Side-chain changes in a minibinder against a Lactobacillales nuclease domain

The target is a Phage-Barnase-EndoU-ColicinE5/D-RelE like nuclease 3 domain-containing protein from Lactobacillales, and the sequence here may be just one domain of it. The site spans helices, strands and loops, and is rich in lysine, arginine and histidine.

Target sequence: MKIVGHLTPKVIKAFNLDYKPGEDITLSAQRKKHMEKHRQEFSDFDAIYERIPEIIAHPDYIGRHPDGQSLEYIKRIDGNVLVAVTLCDKLNVRTMFVIKDSKLKNYLNAGRAKKM

Starting binder, 73 residues: NIYDFLYSLSNSEKEIVIEIIEIIIEILKIILELVKEAGDSPRNKKIILTLQDTIQDLWYLIDMLSDAIEENQ

Predicted starting complex, target first:
């Protein structure tokens, strides 16, 4: 379990979240197993996995999953990398995958994601 | 909503739903390959993108359910 980021006031305001600023976002090694099914979506999965702190700190877009329990940090690195973070008692990285430009456009048009 | 219902299931029920979703994904992959073999029409390209997005959404749902099972253990 390691800290990979913090919840910022900007993200809290974007979705009117009921959390305090600076809440830790964590990543456990066991969560990497969830991401393995998405490995083929990346040209270099392990390199992007190590850049999760960068994605959380400097996303190009921020979204909220319709389940109401996930934040979605999106950064245009090698494709549109989406890092999902739980909005439960703790803020943990849930999974990571790559979305196409068309899917990102649909998220933006639907109001699911917002440009940062 | 559907997410609230899914989250309310027991861990054994969540495992069953995961297995059902995995079967659906395999069926969608077969359909995807058939559409790829049918040619490069604009309609077929749109169908391919929709199938790929749907498969990804189903994997995301499996991630959510698997995560919930692990947290309850």
């Amino acid at each position: 379990m390691k800290i990979v980021g913090h919840l910022t006031p900007k993200v809290i305001k974007a979705f009117n979240l009921d959390y305090k600023p600076g809440e830790d976002i964590t990543l456990s090694a066991q969560r990497k197993k969830h991401m393995e099914k998405h490995r083929q979506e990346f040209s270099d999965f392990d390199a992007i996995y190590e850049r999760i702190p960068e994605i959380i700190a400097h996303p190009d877009y921020i979204g909220r999953h319709p389940d109401g329990q996930s934040l979605e940090y999106i950064k245009r690195i090698d494709g549109n990398v989406l890092v999902a973070v739980t909005l439960c008692d703790k803020l943990n990285v849930r999974t990571m995958f790559v979305i196409k430009d068309s899917k990102l456009k649909n998220y933006l048009n639907a109001g699911r994601a917002k440009k940062m | 909503n559907i997410y609230d219902f899914l989250y309310s299931l027991s861990n054994s029920e969540k495992e069953i739903v995961i297995e059902i979703i995995e079967i659906i994904i395999e069926i969608l992959k077969i359909i995807l390959e058939l559409v790829k073999e049918a040619g490069d029409s604009p309609r077929n390209k749109k169908i391919i993108l929709t199938l790929q997005d749907t498969i990804q959404d189903l994997w995301y749902l499996i991630d959510m359910l698997s995560d919930a099972i692990e947290e309850n253990q």

The binder lays its third helix across target strand residues including R94, T95 and F97, with target K100 and K103 toward one end and R31 toward the other. Its first helix meets the target loop around H65. All structures and binding changes here come from computer prediction, with nothing measured at the bench. Each design makes one change to the baseline, meaning the best design so far, which at first is the starting binder.

In the D63T design, the predicted interaction with the target is greatly weakened. Binder D63, in helix 3, forms a salt bridge with target K37 and a hydrogen bond to T95. With threonine, no reliable bound arrangement emerges, possibly because a neutral, branched side chain cannot stand in for the carboxylate.

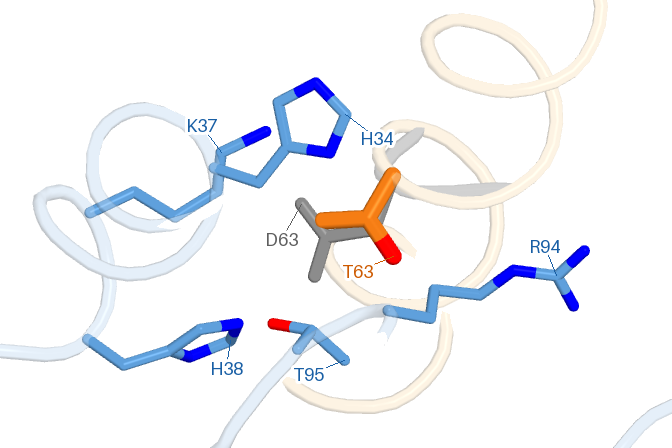
D63T is overlaid on the baseline pose near target K37 and T95, with the old side chain gray, the new one orange and target residues blue. Dashes in these pictures mark polar contacts in a single prediction; the discussion ignores those that don't recur across predictions.

When it comes to Q56R, modelled binding gets much worse. Binder Q56, also in helix 3, rests against target F97 and hydrogen bonds to E41, K103 and the backbone of V98. Arginine leaves the binder's placement uncertain. It is longer, cannot accept hydrogen bonds and would bring positive charge near K103, any of which could be the trouble.

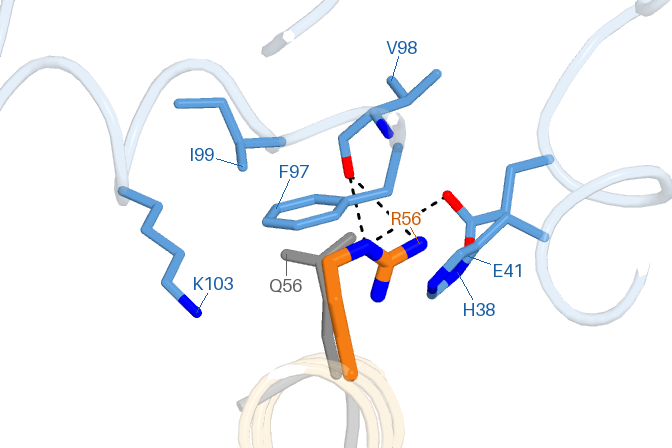
Q56R is shown with target E41, F97, V98 and K103.

With D67E, predicted affinity is roughly maintained. The binder's D67 makes salt bridges with target R31 and R94. Glutamate keeps the R94 bridge, lies against R31 and hydrogen bonds to target T86, while contacts shift around binder Y7, W59 and Y60. It looks like an even trade, and the baseline keeps aspartate.

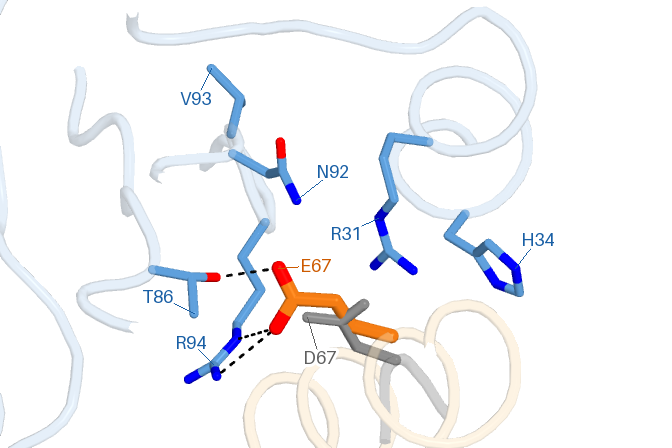
D67E is shown with target R31, T86 and R94.

The Y7S change hurts predicted binding. From helix 1, binder Y7 leans on the target's loop residues D67 and Q69 and hydrogen bonds to that aspartate. Serine makes no lasting contact with the target, presumably because its hydroxyl sits too close to the backbone to reach.

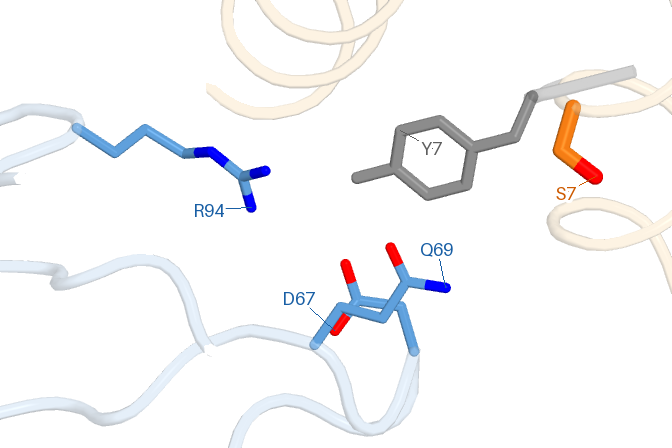
Y7S is shown with target D67, Q69 and R94.

Given Q56L, the binder is expected to bind far less readily. Leucine might still cover target F97, but its side chain cannot hydrogen bond to E41, K103 or V98, and the complex has no dependable pose. Together with arginine, this suggests that the position needs glutamine's particular mix of size, donor and acceptor.

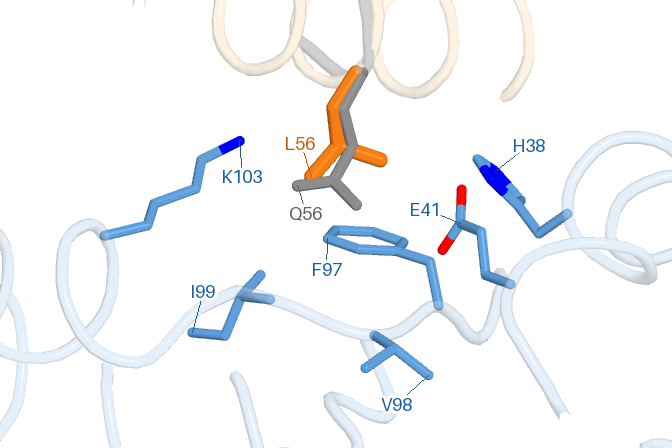
Q56L is overlaid on the baseline pose near target E41, F97 and K103.

In the D57N design, the computed interaction is about preserved. The salt bridge from binder D57 to target K103 becomes a hydrogen bond, and binder D53, a helical turn away, switches its salt bridge from target K100 to K103. That may make up for the missing charge. The baseline stays as it is.

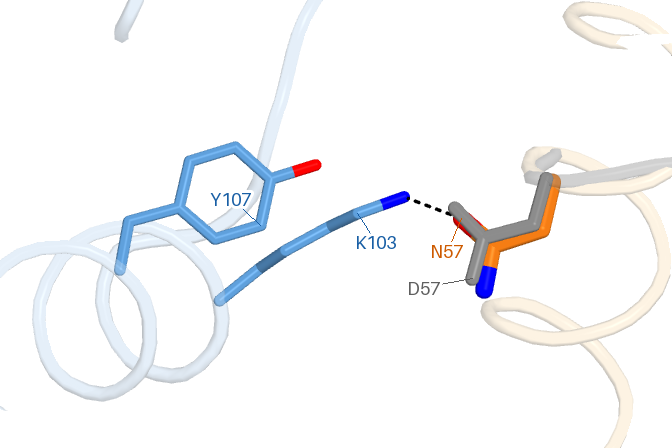
D57N is shown with target K103 and Y107.

As for D63Y, predicted binding gets much worse. The aspartate that engages target K37 and T95 is gone, and the binder cannot be placed with confidence. Since small threonine and bulky tyrosine both do badly, losing the carboxylate is a likelier common cause than size.

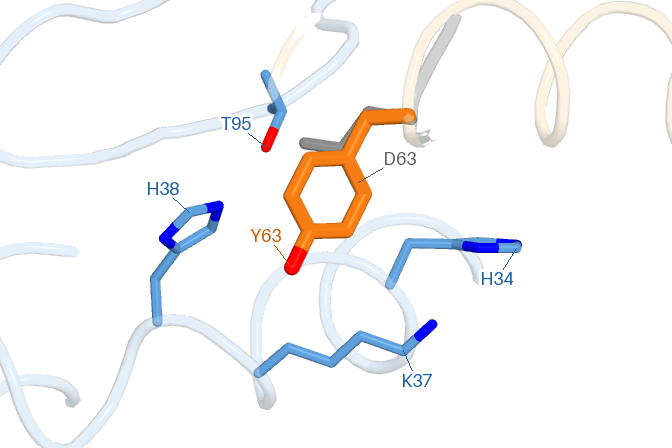
D63Y is shown with target H34, K37, H38 and T95.

With Y7D, modelled affinity worsens. Like serine, aspartate fails to hold the tyrosine's contacts with target D67 and Q69. Repulsion from the target aspartate could contribute, but the loss of a long aromatic side chain would explain both results.

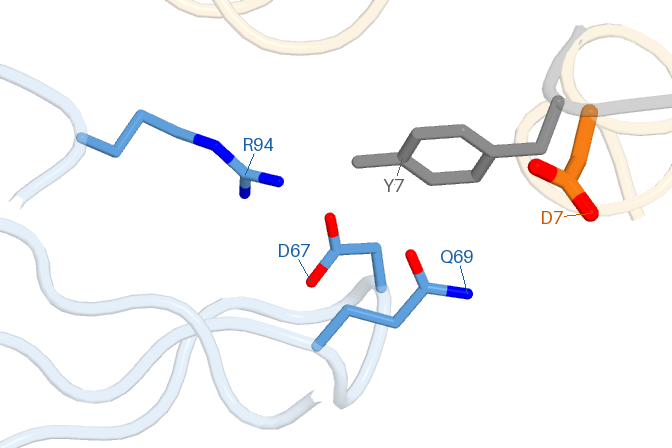
Y7D is shown with target D67, Q69 and R94.

The Y60D change hurts predicted binding badly. Binder Y60 sits at the middle of the interface, nestled against target H65, A84, R94, T95 and F97 and hydrogen bonded to E72. Aspartate gives no trustworthy pose. It probably leaves that space empty while bringing a negative charge toward E72.

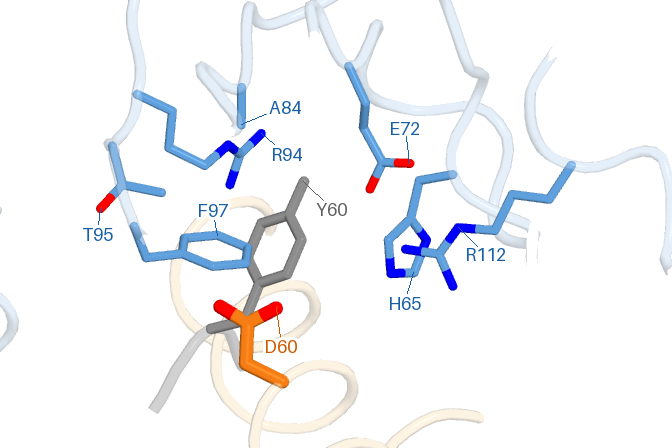
Y60D is shown with target H65, E72, A84, T95 and F97.

Carrying Y60Q, the binder is expected to bind less readily. Glutamine still touches target H65 and F97 and hydrogen bonds to E72, and binder Q52 gains a hydrogen bond to target K100. However, position 60 loses target A84, R94 and T95, which suggests that the ring's broad surface matters beyond the bond to E72.

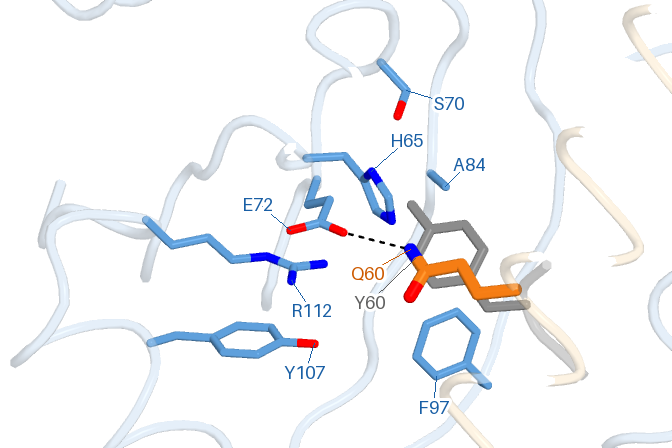
Y60Q is shown with target H65, E72, A84 and F97.

In the W59Q design, the predicted interaction is strengthened. Tryptophan at this helix 3 position lies against target K37, whereas glutamine meets both K37 and H38. Neighbouring binder Y60 trades its hydrogen bond to target E72 for bonds to target D67, S70 and R94 and leaves A84, while binder Y7 loses its hydrogen bond to target D67. A slim polar side chain may suit this polar patch better, though the shifts make the cause hard to pin down. W59Q joins the baseline.

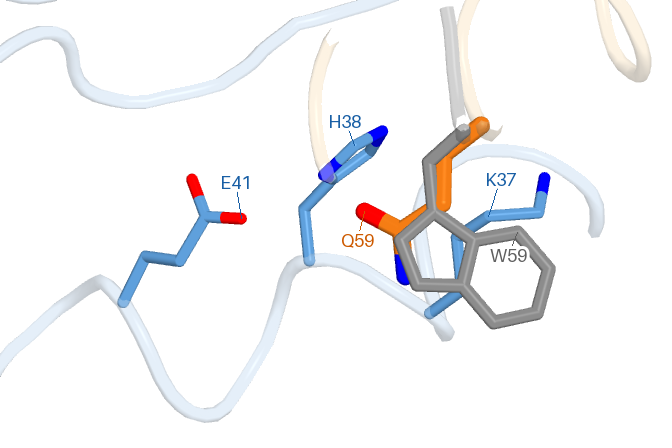
W59Q is shown with target K37, H38 and E41.

When it comes to E71K, modelled binding gets better. Near the end of helix 3, glutamate only grazes target R31, while lysine hydrogen bonds to target N92, plausibly helped by its longer reach. Binder Y7 regains its hold on target D67, and Y60 returns to target E72 from its newer hydrogen bond partners. The baseline now carries W59Q and E71K.

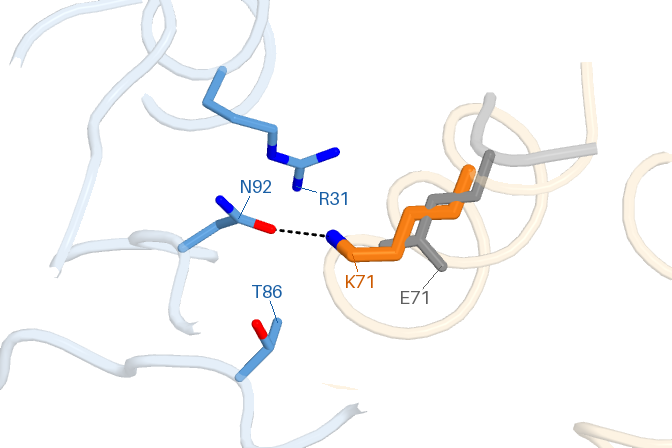
E71K is shown with target R31, T86 and N92.

With S66L, predicted affinity worsens sharply. Binder S66 hydrogen bonds to R31 and H34 on a target helix, whereas leucine merely rests against H34. Hydrogen bonds also disappear from binder Y7 to target R94, from the binder D63 backbone to target R31, and from binder E70 to target Q30. A larger nonpolar group seems to disturb the fit well beyond its own position, and serine stays.

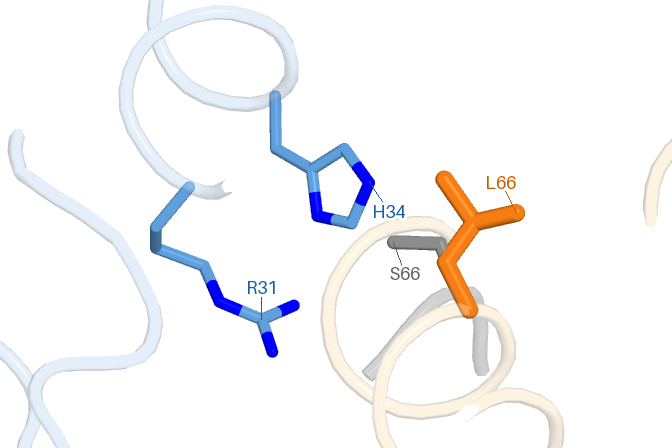
S66L is shown with target R31 and H34.

The A68E change helps predicted binding. Alanine has no consistent contact here, but glutamate reaches from helix 3 to form a salt bridge with target R94. Binder D67 gains a hydrogen bond to target N92, as does binder K71 to target T86. These gains apparently outweigh K71 coming close to the like-charged R94 and binder Y7 losing its hydrogen bond to that arginine. A68E is carried forward with W59Q and E71K.

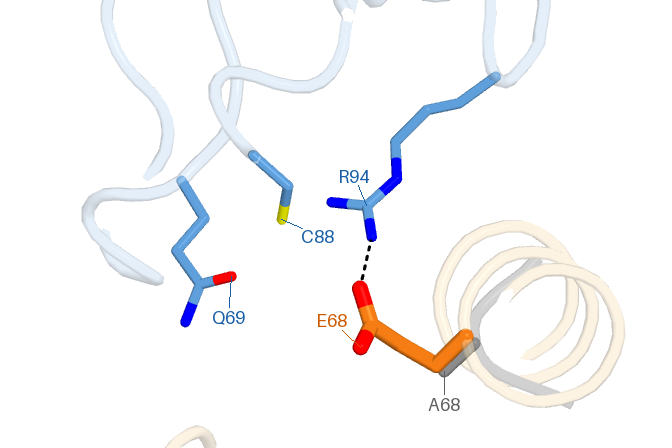
A68E is shown with target Q69, C88 and R94.

Given D57E, the binder is expected to bind about as before. Glutamate keeps the salt bridge to target K103, and binder D53 again moves from target K100 to K103. With the asparagine result, this suggests some freedom in both length and charge here. The baseline retains D57.

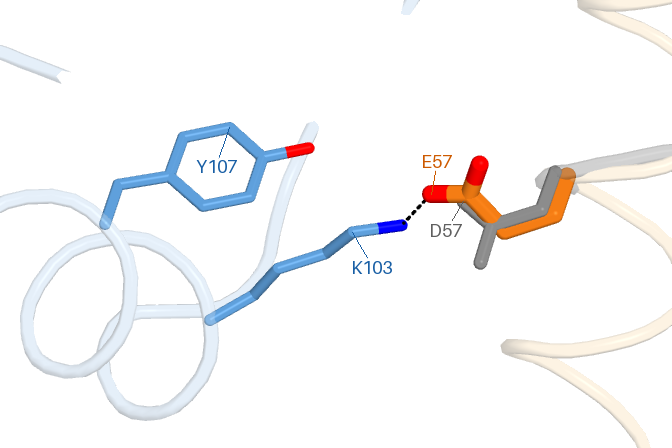
D57E is shown with target K103 and Y107.

In the M64Q design, the computed interaction is greatly weakened. Binder M64 fits against target H65 and R94. Glutamine instead hydrogen bonds to the target's H65 and D67, and the binder's own D67 loses its bond to target N92. The likely lesson is that new hydrogen bonds need not repay the loss of nonpolar packing and the cost of taking an amide out of water.

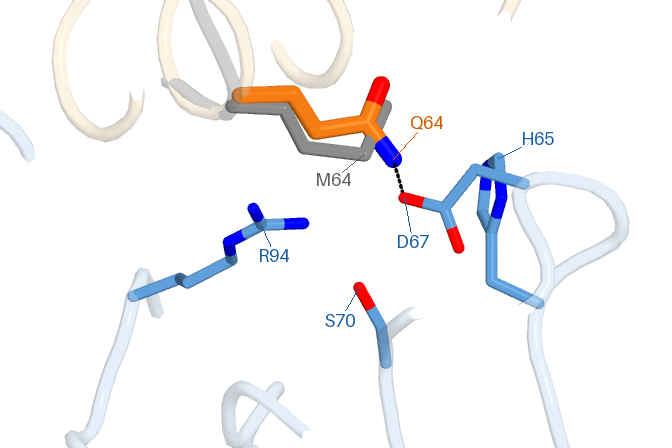
M64Q is shown with target H65, D67 and R94.

As for Y60A, predicted binding gets much worse. Alanine removes both the ring that contacts target H65, A84, T95 and F97 and the hydroxyl that bonds to E72, leaving no well-defined bound position. As with aspartate and glutamine, the simplest reading is that a smaller side chain cannot fill this space.

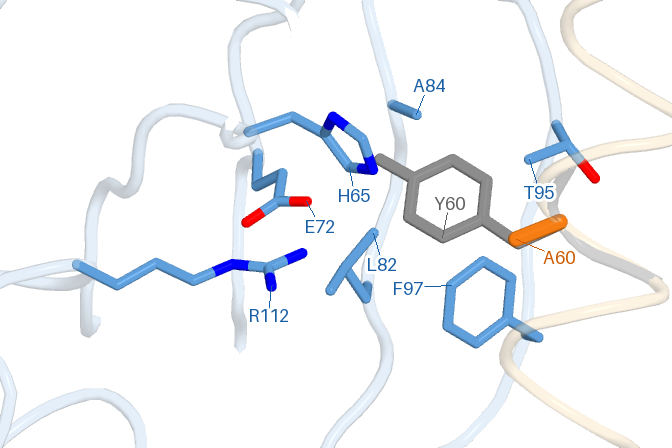
Y60A is overlaid on the baseline pose near target H65, E72, A84, T95 and F97.

The best design of the series combines W59Q, A68E and E71K, and its predicted binding is far better than that of the starting binder, with a confidently modelled interface.

Final sequence: NIYDFLYSLSNSEKEIVIEIIEIIIEILKIILELVKEAGDSPRNKKIILTLQDTIQDLQYLIDMLSDEIEKNQ

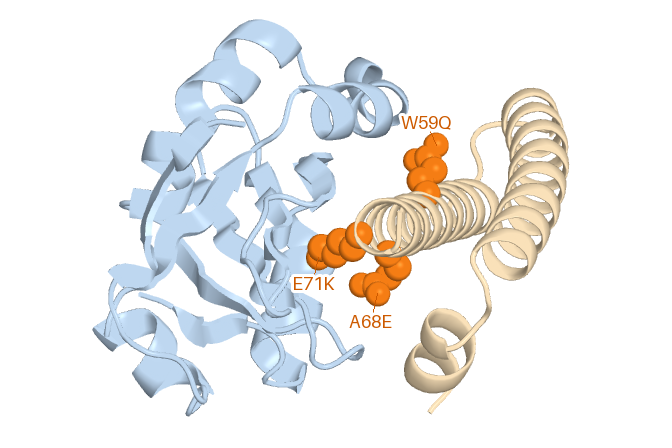
The whole final complex is shown with the target pale blue, the binder pale orange and the side chains from W59Q, A68E and E71K as orange spheres.

Against this target, the predictions favor a helix with a small packed centre surrounded by well-matched polar groups. At the centre, they favor tyrosine at binder position 60, against target H65 and F97, and methionine at 64, against target H65 and R94. Around these, they favor glutamine at 56 for target E41, V98 and K103, aspartate at 63 for target K37 and T95, and a small hydrogen-bonding serine at 66 for target R31 and H34. On helix 1, tyrosine at 7 reaches the target loop.

The predictions also prefer glutamine to tryptophan at binder position 59, glutamate at 68 to pair with target R94, and lysine at 71 to reach target N92, so a basic site does not call for acid everywhere. There is latitude at binder 57, where aspartate, glutamate and asparagine fare alike, and at binder 67, where either acid serves. The changes they warn against are shrinking the tyrosines at 7 and 60, giving up the carboxylate at 63, putting leucine at 56 or 66 or arginine at 56, and trading the methionine at 64 for a polar amide.